# Redesigning an antibody Fv against a UPF0033 protein

The target was a UPF0033 domain-containing protein from Acetobacteraceae.

Target sequence: MNDALMPEQHNGTSATALDITAEKCPMTFVRTRLALDVLAPGGLLAVRLMGEEPHRNVSRSARALGHSIVADTPQPDGSVVLTIRKKEASPTPA

Starting binder: VH: EVQLVQSGAEVKKPGSSVKVSCKASGGNFRNNAFSWVRQAPGQGLEWMGAIIPIWGSTNYAQKFQGRVTITADESTSTAYMELSSLRSEDTAVYYCARLRLLYPLELYWGQGTLVTVSS VL: NFMLTQPHSVSESPGKTVTISCTRSSGSISNYYVQWYQQRPGSAPTTVIYENTKRPSGVPDRFSGSIDSSSNSASLTISGLKTEDEADYYCQSSEDFEPYMVFGGGTKLTVL

Backbone model:
């Protein structure tokens, strides 16, 4: 299987991308949460956002939901890429 | 087409409670936010709180914290707002309003429910 | 918490243009969506502008919304005023989460 040709979410080292730089609050949170809801446990969501208020709100909300912020990377254009790891689910029996 | 139909007008005594219903039709009930907004006679719009059924979350304005309870029943597509310890200043028209969590972010209003609190 | 401040009343003649302002007290207005509602006497509010500038189906294009970041304000502009535009107008915005709504105090528009 050639994962380079798949536009879908994948576990492992790749992250699902979400660009909300054109969004306003509260939609910055709403879109981020909806993306996290469908993500596999332990999966990564890379959220590109603009502005201090969306940055603070999305970071705080992700942590309040039990997820972790694994990277917070400023971009040359003034946006930030916030990488969020979705919390793990209970272990699946073998 | 979205429709919100609220329960009828009520007359209540001070110290009692009122529970207003808001039945939604059209669209997916779970994927909406349901807000409650009141308007006292001659006054502006005042947000009371909201529920988002898909997330099971509620939020209340600080002014009403401890007196308001907002719930939803997915099986009947109905949101509820209950306000306790009523006072005469709670006399108002109570509106429910529905906003989808996905675009378009157009708010749809119920017809309003007059609650009169008099001794 | 923040406030949205509107003028208490505005009036203008039929056929003219009116602008109703809505100033946000804290947080940059450019980071939040602004809605506008029309309320005729005895009626529920109806949406005339959502997402800063968009009109619902059935709202005439003489209603427009705009944002001014430098004054931290939103505006509703109604051109070609008609007598049926006489109503109360409310702006609305949020801070963190969509169901958390703050309304402006309302503006009574009189069309003379």

None of these binders was made or tested; all structures and binding effects are predictions.

## CDR-H3 near E23 and M27

In the first round, the binder carrying H:L105T was predicted to match the starting design in binding the target. (H: and L: mark the binder's heavy and light chains, each numbered sequentially; target residues have no prefix.) Leucine had rested against M27, which the smaller threonine only grazed. H:L102 and H:Y103 lost packing while H:L101 gained it on V30, perhaps in compensation. The starting design remained the incumbent, the best so far.

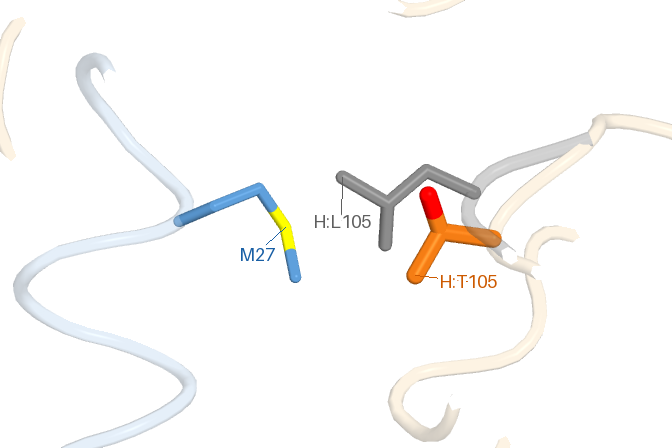
H:L105T near M27, with the old binder laid onto the new pose, the old side chain gray, the new one orange and the target blue. The close-ups each come from a single predicted structure, whose polar contacts are dashed; the text follows the consensus of the predictions, so the two can differ.

The H:L102Y variant kept its predicted affinity and was not adopted. Tyrosine gave up leucine's contact with L34 and merely brushed M27, while L:Y33 lost its hydrogen bond to E23. Neither interaction seemed essential.

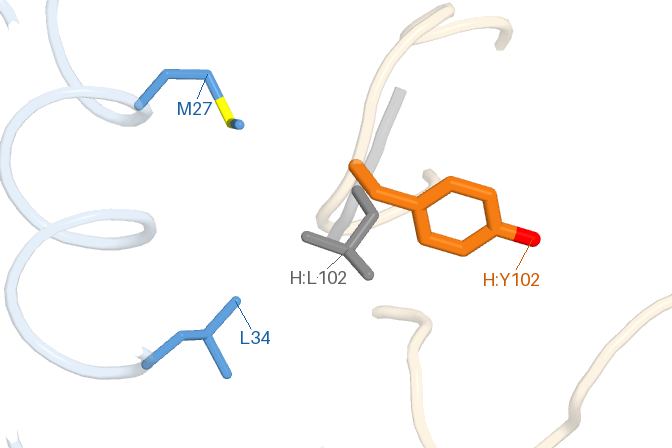
H:L102Y with target residues M27 and L34.

When H:Y103R was introduced, modelled binding was essentially unchanged, and the incumbent stayed. Tyrosine had hydrogen-bonded to E23 and lain against both E23 and M27. Arginine instead formed a salt bridge with E23, apparently an even trade.

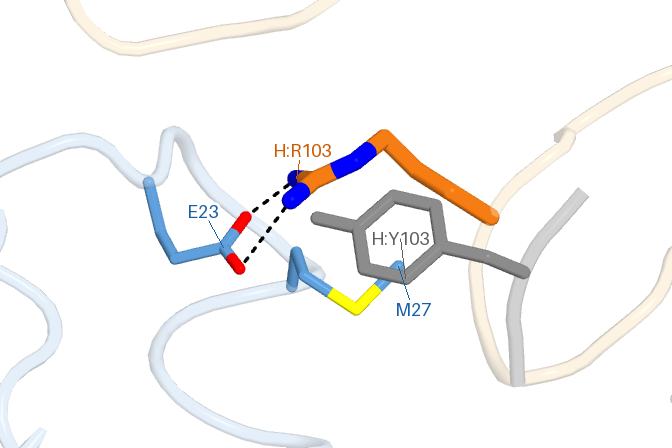
H:Y103R with target residues E23 and M27.

## The F29–D37 helix and the E23 loop

The binder carrying H:W55Q/L:E98I was predicted to fall far short of the incumbent. H:W55 had covered F29, V30, R33 and L34 and hydrogen-bonded to D37, whereas L:E98 had hardly reached P26. The variant could not be placed reliably on the target. Losing the broad tryptophan ring was the likelier cause, though the changes came together.

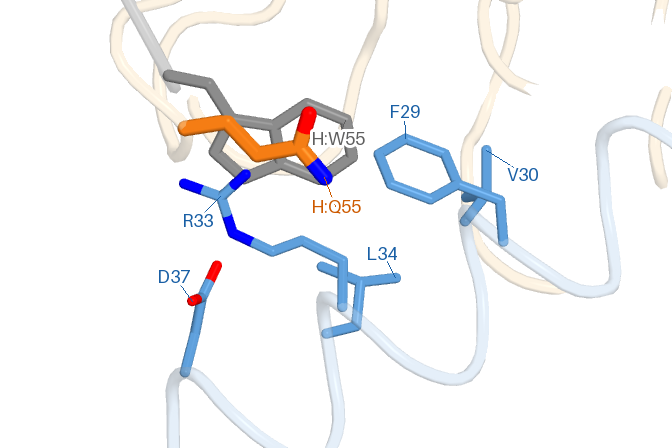
H:W55Q with target residues F29, V30, R33, L34 and D37.

The H:Y103K variant held its computed affinity without displacing the incumbent. Like arginine, lysine formed a salt bridge with E23. It also kept tyrosine's contact with M27, although L:Y33 lost its own.

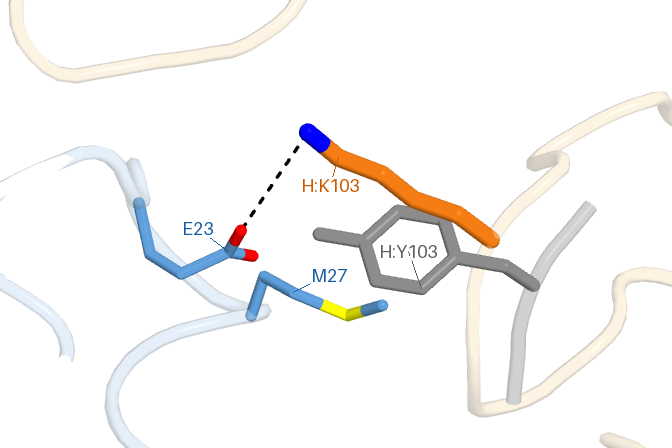
H:Y103K with target residues E23 and M27.

With H:W55N alone, predicted binding was greatly weakened, and no dependable pose emerged. Asparagine can donate a hydrogen bond, but it is probably too small and polar to cover the helix's hydrophobic face as tryptophan had. H:W55 stayed.

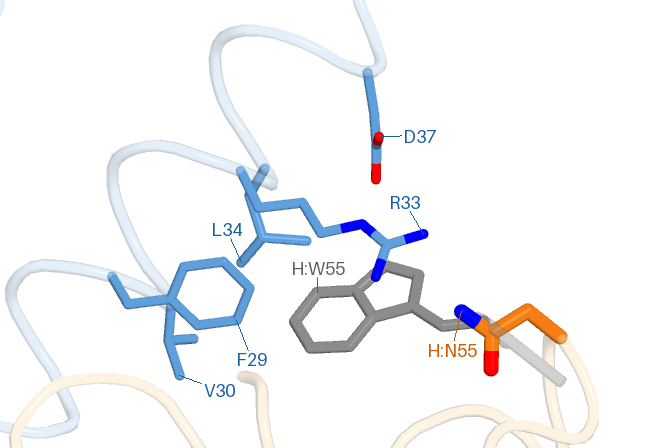
H:W55N laid onto the earlier design's pose, with target residues F29, V30, R33, L34 and D37.

## CDR-L1 and the tip of CDR-H3

The design with L:G27H/L:Y32E badly underperformed the incumbent in predicted binding and had no reliable pose. L:G27 had skimmed E53, while L:Y32 had leaned on C25 and E53 and hydrogen-bonded to the latter. Glutamate may have been repelled by E53, or replacing glycine may have strained the loop.

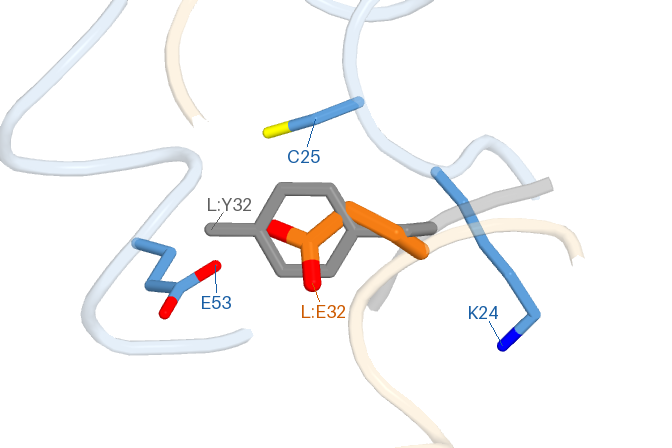
L:Y32E with target residues K24, C25 and E53.

The H:L102D variant gained predicted affinity and became the incumbent. The contacts did not explain why. Aspartate only grazed L34, where leucine had packed, H:Y103 lost its hold on E23, and L:N31 lost its hydrogen bond to E53.

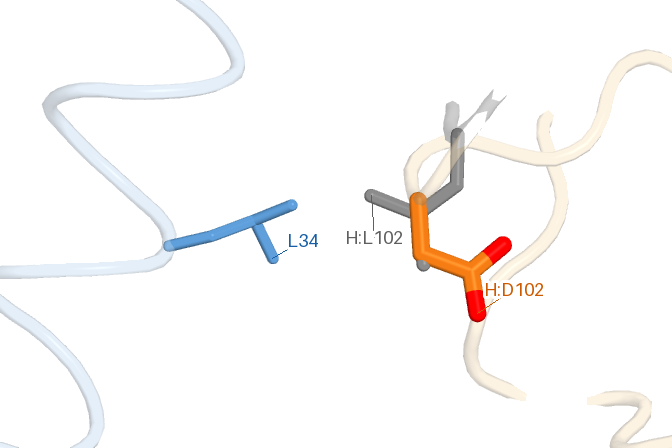
H:L102D with target residue L34.

When L:N31Q/L:Y33K entered this new incumbent, modelled binding dropped sharply, leaving no trustworthy pose. Both original residues had made backbone-to-backbone hydrogen bonds with C25. L:N31 had also touched E53, while L:Y33 had hydrogen-bonded to E23 and lain against K24 and M27. Their side chains may have held the loop in shape for backbone pairing.

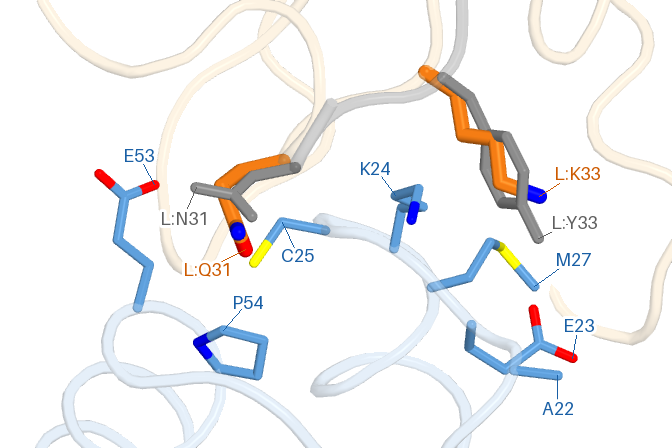
L:N31Q/L:Y33K with target residues A22–C25, M27, E53 and P54.

The binder carrying L:Y33K/L:N52Y was predicted to trail far behind the incumbent, again without a convincing placement. L:N52 had made only glancing contact with K24. Two poor results sharing L:Y33K cast suspicion on the loss of that ring, but neither isolated it.

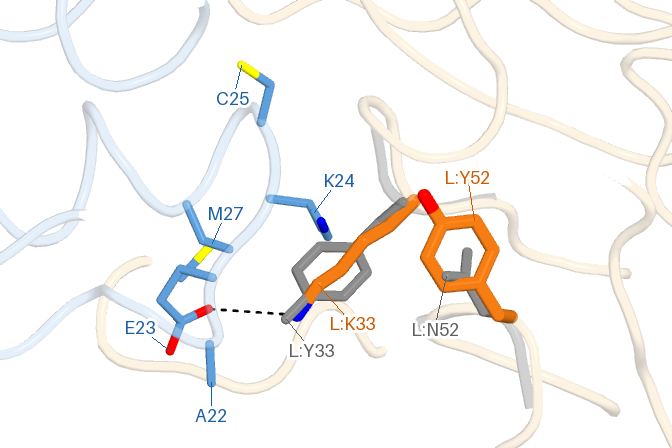
L:Y33K/L:N52Y with target residues A22–C25 and M27.

The H:L101D/L:N31D variant lost much of its predicted affinity and could not be positioned with confidence. In the incumbent, H:L101 sat against V30 and L:N31 against E53. The changes would put one negative charge beside a hydrophobic residue and another beside an acid, and either could have hurt. H:L102D remained the only change carried forward.

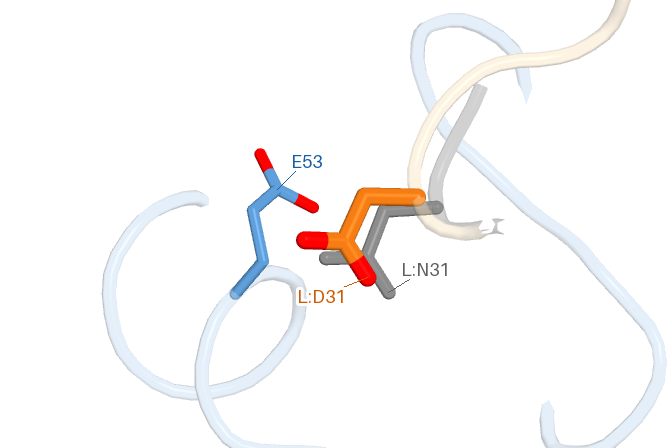
L:N31D with target residue E53.

## CDR-H3 and CDR-L3 around P26 and V30

Introducing H:L105Y/L:F97Q improved predicted binding, and both changes joined the incumbent. Tyrosine reached P26 as well as M27, where leucine had packed only on M27. L:F97 by then scarcely met N57, whereas glutamine lay against F29 and hydrogen-bonded to S61. L:Y33 also gained a hydrogen bond to the K24 backbone, although L:E51 came close to the like-charged E23. Wider packing, added hydrogen bonds or both could have helped.

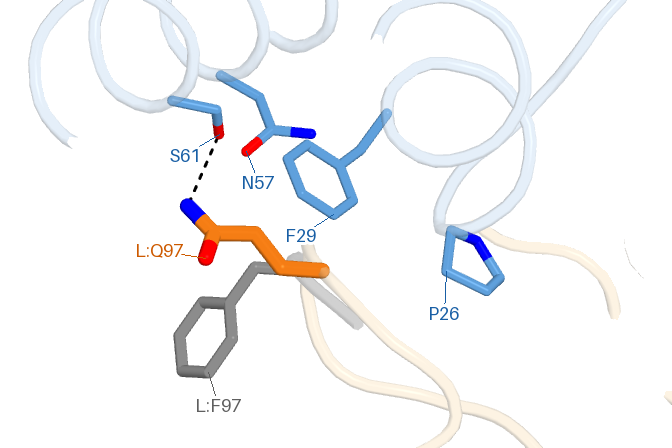
L:F97Q with target residues P26, F29, N57 and S61.

The binder with H:L101Y/H:Y105M underperformed the incumbent in computed binding and was dropped. H:Y101 still met V30, and H:M105 still met P26 and M27, so the contacts offered no clear explanation.

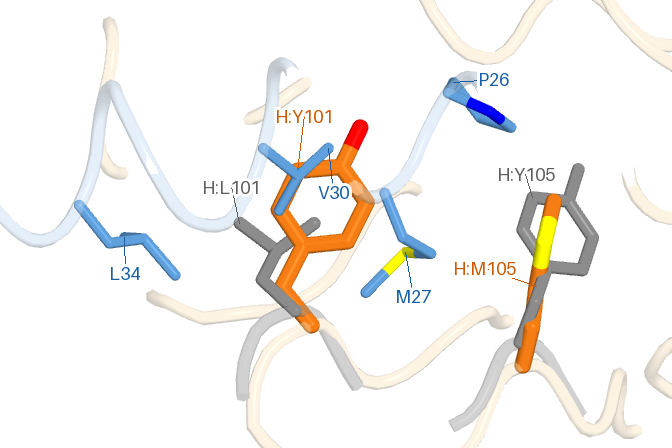
H:L101Y/H:Y105M with target residues P26, M27, V30 and L34.

The H:L101H variant suffered a large loss of predicted affinity. Leucine had packed against V30, but histidine only brushed M27, V30 and L34. L:N31 regained its hydrogen bond to E53 and L:E51 moved clear of E23, yet these did not rescue it. A snug hydrophobic fit at H:101 seemed to matter more, and leucine stayed.

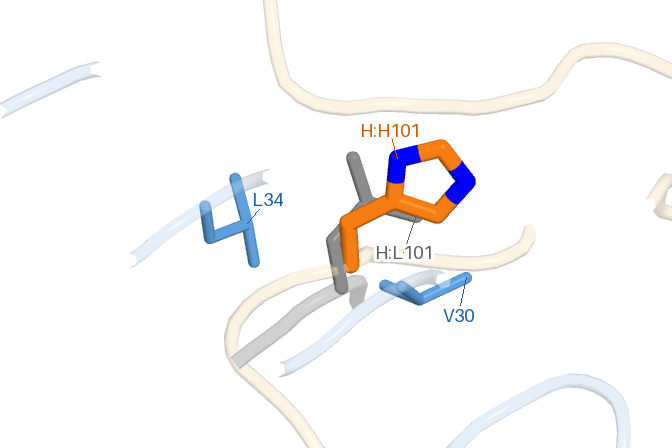
H:L101H with target residues V30 and L34.

When L:D96S/L:E98L was introduced, modelled binding improved, making this the incumbent. Aspartate had sat near the negative E53; serine hydrogen-bonded to it instead, kept a backbone hydrogen bond to N57 and added packing there. L:L98 exchanged glutamate's R33 salt bridge and F29 contact for hydrophobic contacts with P26 and V30. H:W55 and L:Q97 also lost their packing on F29. Relieved repulsion, new packing or both presumably outweighed those losses.

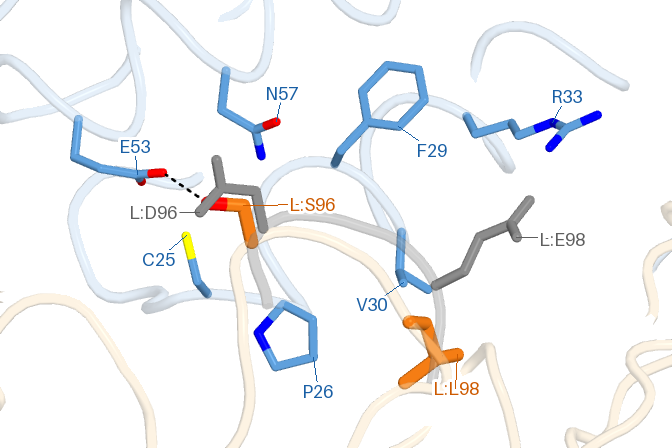
L:D96S/L:E98L with target residues P26, F29, V30, R33, E53 and N57.

The binder carrying H:D102L was predicted to match the incumbent, so aspartate stayed. Both side chains made only marginal contact with R31 and L34. The earlier advantage of aspartate may therefore have depended on the surrounding design.

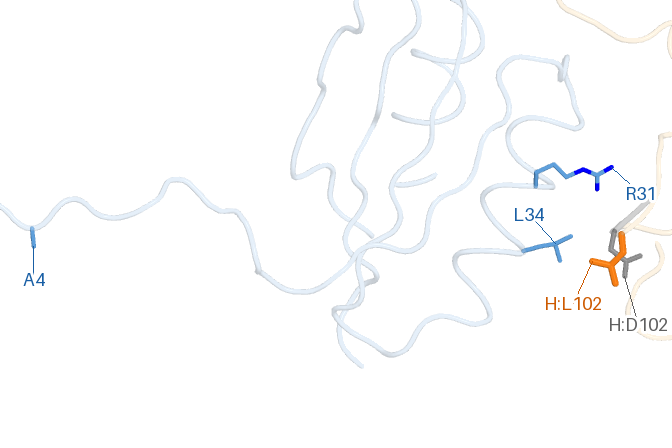
H:D102L with target residues A4, R31 and L34.

## The whole interface

The best design combined H:L102D/H:L105Y/L:D96S/L:F97Q/L:E98L. It was predicted to bind far better than the start, with a confidently modelled interface.

Final binder: VH: EVQLVQSGAEVKKPGSSVKVSCKASGGNFRNNAFSWVRQAPGQGLEWMGAIIPIWGSTNYAQKFQGRVTITADESTSTAYMELSSLRSEDTAVYYCARLRLDYPYELYWGQGTLVTVSS VL: NFMLTQPHSVSESPGKTVTISCTRSSGSISNYYVQWYQQRPGSAPTTVIYENTKRPSGVPDRFSGSIDSSSNSASLTISGLKTEDEADYYCQSSESQLPYMVFGGGTKLTVL

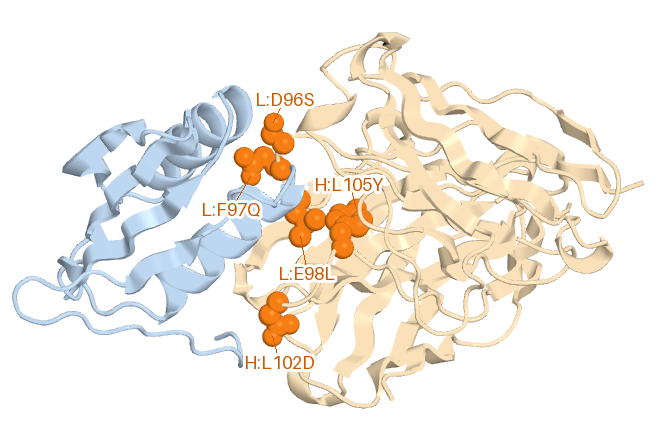
The final complex, with the target pale blue, the binder pale orange and side chains that differ from the start as orange spheres.

The predictions favored hydrophobic cover for the target's V30 and L34, supplied by tryptophan at H:55 and leucine at H:101. A single polar replacement at either position was very costly. They also favored keeping L:N31, L:Y32 and L:Y33, which met the E23–C25 loop through backbone pairing and aromatic packing, although that evidence came entirely from paired changes.

Around this core, the preferred design placed tyrosine at H:105 against P26 and M27, and leucine at L:98 against P26 and V30. Neutral hydrogen-bonding residues at L:96 and L:97 faced E53, N57 and S61. These, too, arrived in pairs and shared the credit. H:102 accepted varied side chains, and H:103 tolerated positive ones, though a salt bridge to E23 brought no predicted gain.

The modelled results argued against shrinking H:W55, putting polar residues at H:101, stripping CDR-L1 of its tyrosines, or placing acidic side chains next to E53.